# Minibinder design against bacterial phosphocarrier protein HPr

Target, phosphocarrier protein HPr: MTRKPHAQQPANGHAVVKDLTIVNRFGIHARPAALFVRTASQFACDIEVEKNGSTVSAKSIMGLLTLEGSQGSVIRIRARGADAKEAVAALQELIEKKFYED

Starting binder: GRSEEEIREEREMFELALRELDRENEEFEREAARDGDGWEEYRRQFERIYRMAEREFRERLRELEAELR

Predicted starting complex, target first:
Amino acid sequence: MTRKPHAQQPANGHAVVKDLTIVNRFGIHARPAALFVRTASQFACDIEVEKNGSTVSAKSIMGLLTLEGSQGSVIRIRARGADAKEAVAALQELIEKKFYED
Amino acid sequence: GRSEEEIREEREMFELALRELDRENEEFEREAARDGDGWEEYRRQFERIYRMAEREFRERLRELEAELR
């Protein structure tokens, strides 16, 4: 979903923010999106992904696919919650490992 | 290649992904029915992406099931 309904702020207010470049050849197609969601869903924190002004949940397969994250795209991951640092680190590693493709 | 256990783990991932994709589509359809016809172009784009992803997940599942035989 590219449209986010109502969001509530986490109690601590801190966000972990990281800009990452998509490096795998075919970008975020169905399999990478499934891996991304599986990884993000291991964490309780609220995780958003932004590209070119559009923001989606990192826990939504349809959301990620609508971003059209091709090779070379820069996405911004924003996580809020107690496990936000761990979540961002896990997603960063997944992207750096090219979603185990290539 | 991949071990049998790795193939089964990937199969499980795609099974879960397909269930989640279907859940997201059902939620989208409920929201679209509630909101009326104001989002026709968005609805078409969403449905096209959903069908493409569903087809890819089902094709991957068929391939993985064939590998397990």

Every structure and outcome here is predicted by a model, and no binding was measured.

## Round 1: S3T

Binder residue S3 lies in the N-terminal loop and makes no lasting contact with HPr. With S3T, predicted affinity is essentially unchanged, and the starting design remains the incumbent.

T3 also stays clear of the target, so its extra methyl group has nothing there to rest against. Elsewhere, binder Y42 picks up a contact with target M1, without apparent benefit.

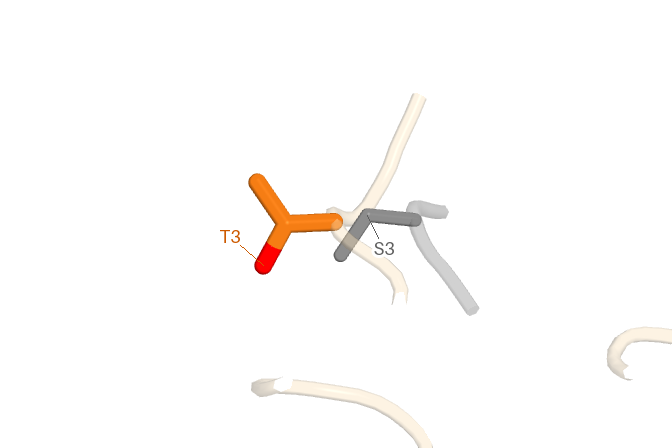
S3T, with no target residue near enough to draw; close-ups show the old side chain in gray, the new one in orange and target residues in blue. Only one of the repeated predictions is pictured each time, with dashes for its possible hydrogen bonds; some don't hold up in repeat predictions, and the text doesn't count them.

## Round 2: Y42N+E56D

Both positions are in binder helix 2, where Y42 grazes target R3, and E56 hydrogen-bonds to target H29 and rests against A30. The pair underperforms the incumbent in silico and is dropped.

N42 has no persistent contact with HPr. D56 still meets target A30 but loses the bond to H29. Aspartate carries the same charge as glutamate on a shorter arm, so it probably cannot reach the histidine, although the loss of the tyrosine may also contribute.

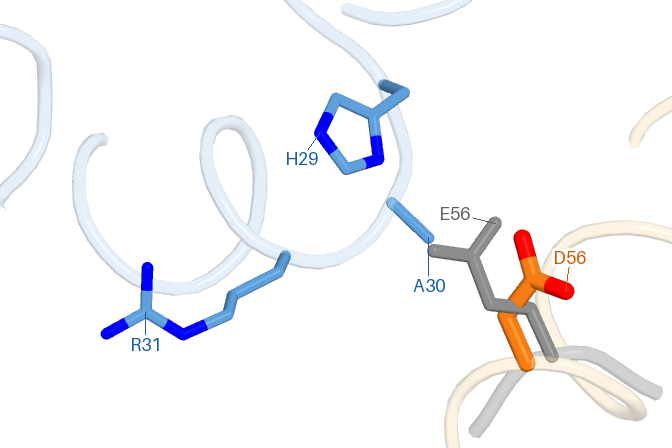
E56D with target H29, A30 and R31.

## Round 3: F14Y+E20Y

In binder helix 1, F14 lies against target R31 and E20 against target I61. The edited design is expected to be a weaker binder, so the incumbent stays.

Y14 keeps the R31 contact, while Y20 touches target V37 instead of I61. Binder M13 gains target A34, and binder E56 loses its hydrogen bond to target H29. The bulkier side chains may shift how the binder sits, but neither edit can be blamed individually.

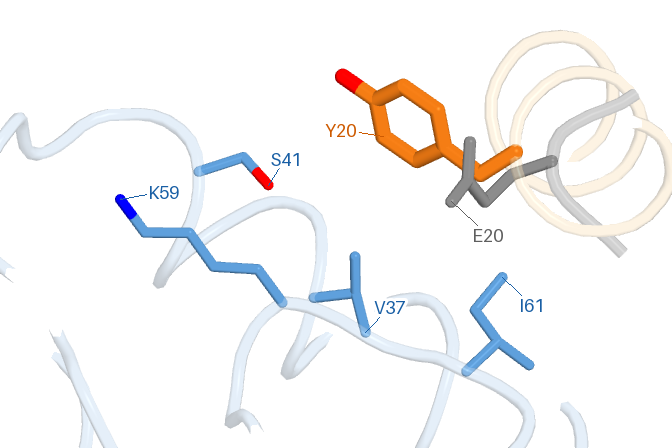
E20Y with target V37, S41, K59 and I61.

## Round 4: L21W

Binder L21, in helix 1, nestles against the hydrophobic target residues I61 and M62. By the model, L21W is far less likely to bind, and it is discarded.

The model cannot place this variant on HPr with confidence, so there are no new contacts to interpret. A likely explanation is that leucine already fills the available space, and the large, rigid indole prevents the surfaces from closing together.

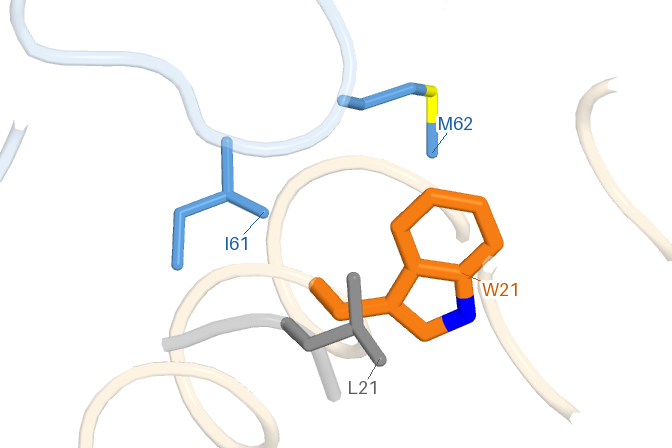
L21W with target I61 and M62.

## Round 5: E9I

E9, early in binder helix 1, only brushes target R38. E9I performs about as well as the incumbent in silico and is not kept.

I9 is just as marginal a neighbor of R38. Removing an acid near an arginine might seem costly, but the two were not forming a salt bridge, which probably explains the tolerance.

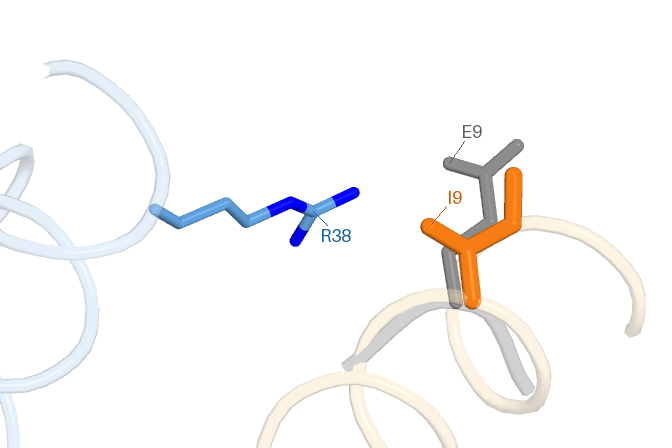
E9I with target R38.

## Round 6: F14H+F46V

Binder F14 leans on target R31 from helix 1, and binder F46 on target M62 from helix 2. Predicted affinity holds level with both replaced, and the incumbent is unchanged.

H14 remains against R31, suggesting that a smaller ring can do this job. V46 touches target M1 instead of M62, and binder I49 loses M62 as well. The contacts do not explain why reduced coverage of this methionine carries no evident cost.

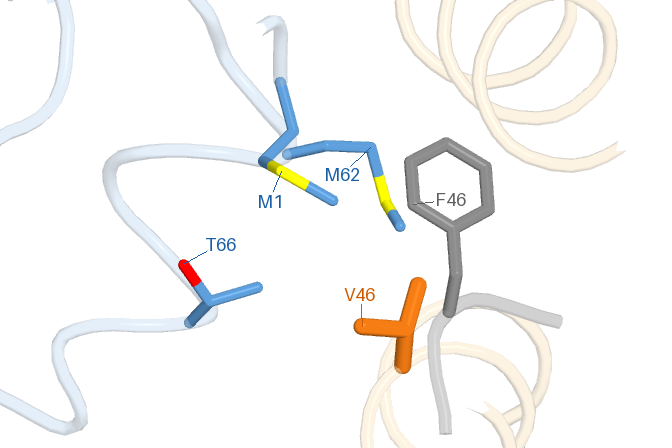
F46V with target M1, M62 and T66.

## Round 7: F57L

The ring of F57, in binder helix 2, contacts target A30, A34 and I61. F57L outperforms the starting design in silico and becomes the incumbent.

L57 retains only A30. Binder E20 also loses target I61, and binder E24 loses its hydrogen bond to the backbone of target M62. These losses do not account for the gain. One possibility is that a smaller, more flexible side chain fits this hydrophobic surface with less strain.

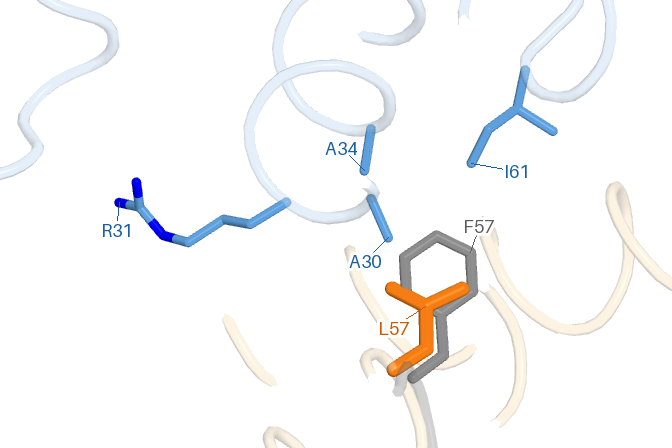
F57L with target A30, R31, A34 and I61.

## Round 8: M13F

Binder M13, in helix 1, rests on target L35 and R38. Predicted affinity rises with M13F, which joins F57L in the incumbent.

F13 keeps those neighbors and adds target A34. A flat, nonpolar ring plausibly covers this stretch of target helix better than a flexible methionine. Binder E20 regains target I61, and binder E24 recovers its bond to the M62 backbone. Around target R31, the salt bridge from binder E10 disappears, but so does the unfavorable closeness of positively charged binder R60.

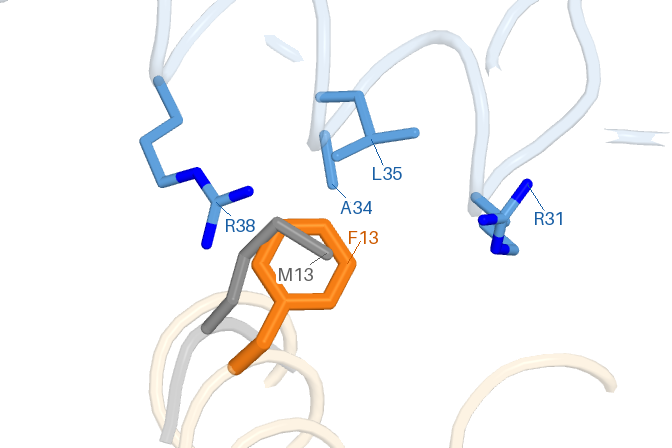
M13F with target R31, A34, L35 and R38.

## Round 9: F13Y+E20R

In binder helix 1, F13 covers target A34, L35 and R38, while E20 touches target I61. This pair is expected to be a much weaker binder than the incumbent and is not carried forward.

Y13 keeps the same neighbors and adds hydrogen bonds to the backbone of target A34 and L35. R20 contacts target V37 as well as I61. The added contacts may come at a price: a hydroxyl pressed against a helix must shed water and approach backbone groups that are largely bonded already. The charge reversal at binder position 20, near target K59, could also be responsible.

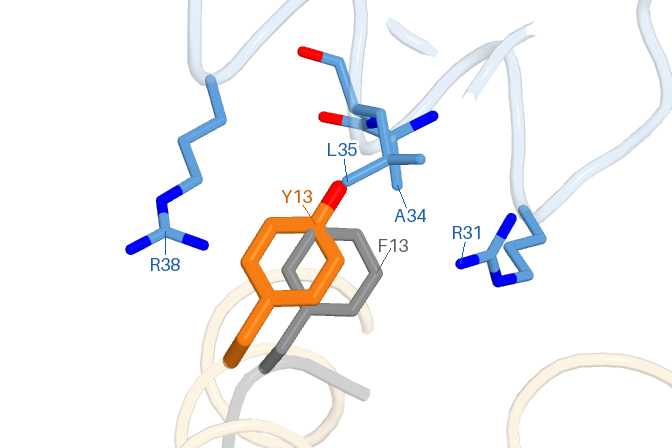
F13Y with target R31, A34, L35 and R38.

## Round 10: I49L+R60I

In binder helix 2, I49 contacts target M62, L65 and T66, whereas R60 has no stable partner on HPr. The model finds the edited design more likely to bind, and both edits enter the incumbent.

L49 touches only T66. I60 settles against target R31, and the salt bridge between binder E10 and R31 returns. Replacing a positive charge with a nonpolar side chain probably suits the arginine's hydrocarbon stem and makes its surroundings less repulsive. Leucine also favors helices more than isoleucine does, so either edit, or both, may supply the gain.

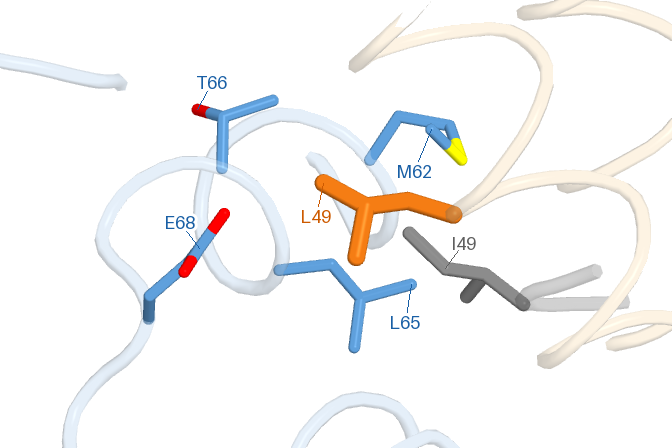
I49L with target M62, L65, T66 and E68.

## Round 11: E20Q

E20, in binder helix 1, lies alongside target I61. E20Q leaves predicted affinity about where it was, and the incumbent stands.

Q20 preserves the I61 contact and adds a hydrogen bond to the backbone of target K59. Glutamine is nearly the same shape as glutamate, so the negative charge appears dispensable. The extra bond may merely replace one to water.

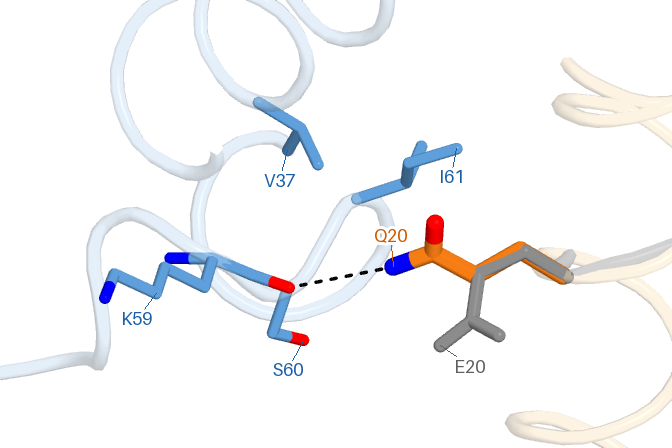
E20Q with target V37, K59, S60 and I61.

## Round 12: E24L+R48L

From binder helix 1, E24 lies against target S60 and M62 and hydrogen-bonds to S60 and the backbone of I61 and M62. From helix 2, R48 forms a salt bridge with target E68. Predicted affinity falls sharply when both become leucine, and the pair is rejected.

L24 keeps only a nonpolar contact with M62, and L48 no longer engages HPr. Binder E20 and L21 both lose target I61, and binder Q45 loses its hydrogen bond to target E68, although binder F14 gains target A34. A carboxylate is well suited to capping exposed backbone NH groups at the start of a helix, which leucine cannot do. Losing this anchor is the likely main cause, though E24L is not tested alone.

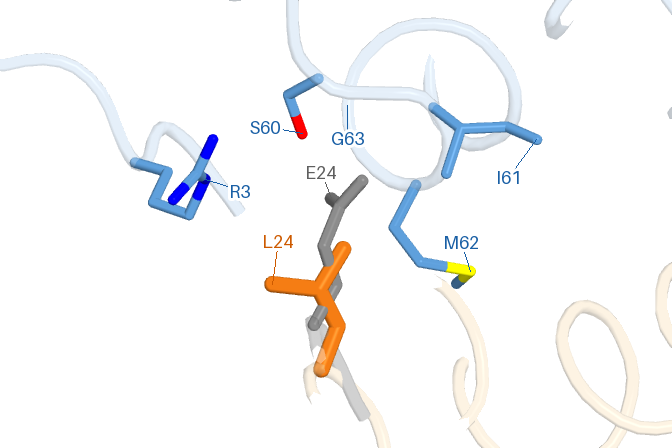
E24L with target R3, S60, I61, M62 and G63.

## Round 13: R2K+F14W

Binder R2, in the N-terminal loop, makes no sustained contact with HPr, and binder F14 sits against target R31. The variant is expected to bind about as well as the incumbent, which is retained.

K2 likewise stays off the target. W14 spreads across target R31, A34 and L35, while binder E10 loses its salt bridge to R31. The broader packing and the lost charge pair may offset each other.

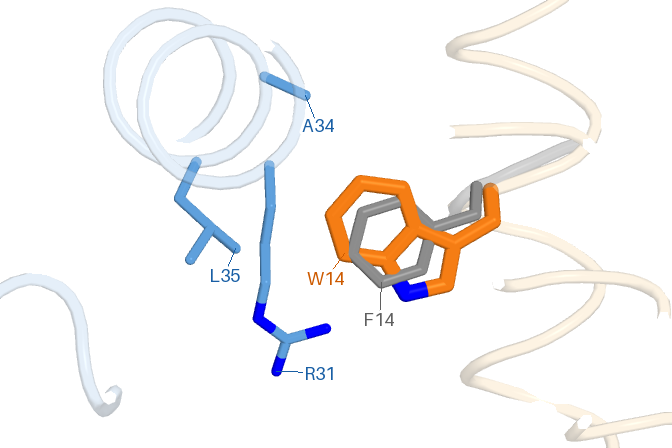
F14W with target R31, A34 and L35.

## Round 14: W39S+E41A

W39, in the loop between the binder's helices, touches target T2, R3, K4 and P5. Binder E41, in helix 2, has no regular contact with HPr. In silico the pair neither outperforms nor underperforms the incumbent, so it is set aside.

Neither S39 nor A41 engages the target. The tryptophan's partners belong to the target's N-terminal tail, which is probably flexible and offers little stable binding surface.

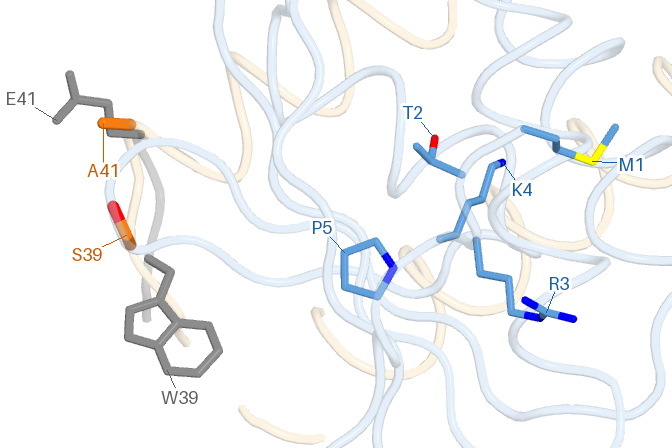
W39S+E41A with target M1, T2, R3, K4 and P5.

## Round 15: F14W

This round changes only binder F14, the helix 1 neighbor of target R31. By the model, F14W is no more or less likely to bind, and the incumbent keeps its phenylalanine.

As in round 13, W14 extends to target A34 and L35, and the salt bridge from binder E10 to R31 is lost. The same trade without R2K suggests that the lysine was not masking an effect of the tryptophan.

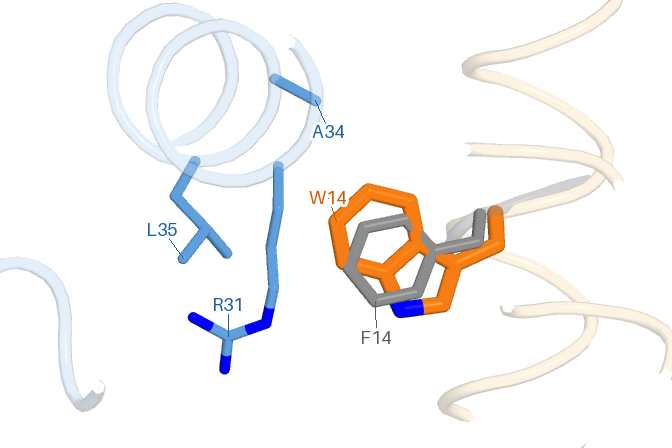
F14W with target R31, A34 and L35.

## Round 16: I7L

I7, near the start of binder helix 1, has no consistent contact with HPr. Predicted affinity shows no clear response to I7L, and the edit is not adopted.

L7 remains outside the interface. Farther away, binder Y42 gains a hydrogen bond to the backbone of target R3, and binder R48 loses its salt bridge to target E68. That bridge therefore seems nonessential, which points further toward E24L as the problem in round 12.

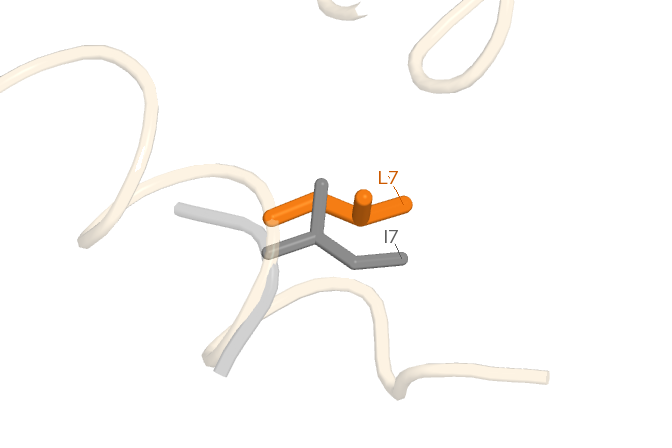
I7L, with no target residue close enough to be shown.

## Round 17: F14W+Q45R

Binder F14 rests against target R31, and binder Q45, in helix 2, hydrogen-bonds to target E68. Together the edits match the incumbent in silico and do not replace it.

W14 again covers target R31, A34 and L35 while the bridge from binder E10 disappears. R45 lies against target T66, hydrogen-bonds to its backbone and forms a salt bridge with E68, but binder R48 loses its own bridge to E68. The new arginine appears to take over an existing role.

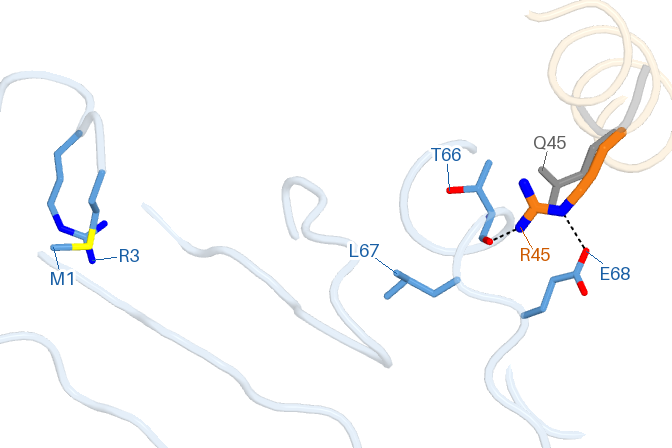
Q45R with target M1, R3, T66, L67 and E68.

## Final design

The best design overall is the incumbent from round 10, carrying M13F+I49L+F57L+R60I. It is expected to be a much stronger binder than the starting design, and the model is confident in its interface.

Final binder: GRSEEEIREEREFFELALRELDRENEEFEREAARDGDGWEEYRRQFERLYRMAERELREILRELEAELR

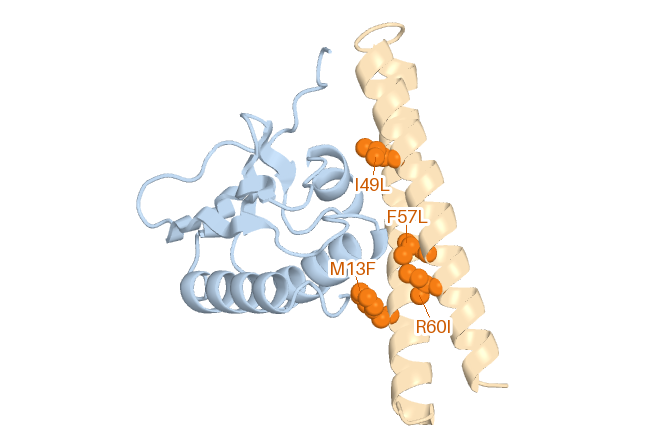
The whole final complex, with HPr in pale blue, the binder in pale orange and side chains that differ from the start as orange spheres.

## What HPr wants from a binder

At the target's S60, I61 and M62 patch, the predictions favor a compact hydrophobic residue beside a hydrogen-bond acceptor: leucine at binder position 21 and glutamate at 24. Tryptophan at 21 is strongly disfavored, as is a pair of edits that removes E24. Binder F46 and Y50 also cover target M62, though F46 appears replaceable. Position 20 accepts glutamate or glutamine, while tyrosine and arginine appear only in pairs with lower predicted affinity.

Along the target helix from A30 to R38, the model prefers phenylalanine to methionine at binder position 13, and leucine to phenylalanine at 57. Tyrosine at 13 is suspect, though untested alone. Glutamate at 56 reaches target H29 where aspartate does not. Isoleucine at 60, against target R31, is favored together with leucine at 49, against target T66. Position 14 tolerates rings of different sizes.

Edits near the binder's N-terminus, contacts with the target's tail and a change of partner for target E68 make little predicted difference. Overall, the predictions favor well-fitted nonpolar side chains around the hydrogen bonds of binder E24 and E56, and give no reason to add bulk or contacts for their own sake.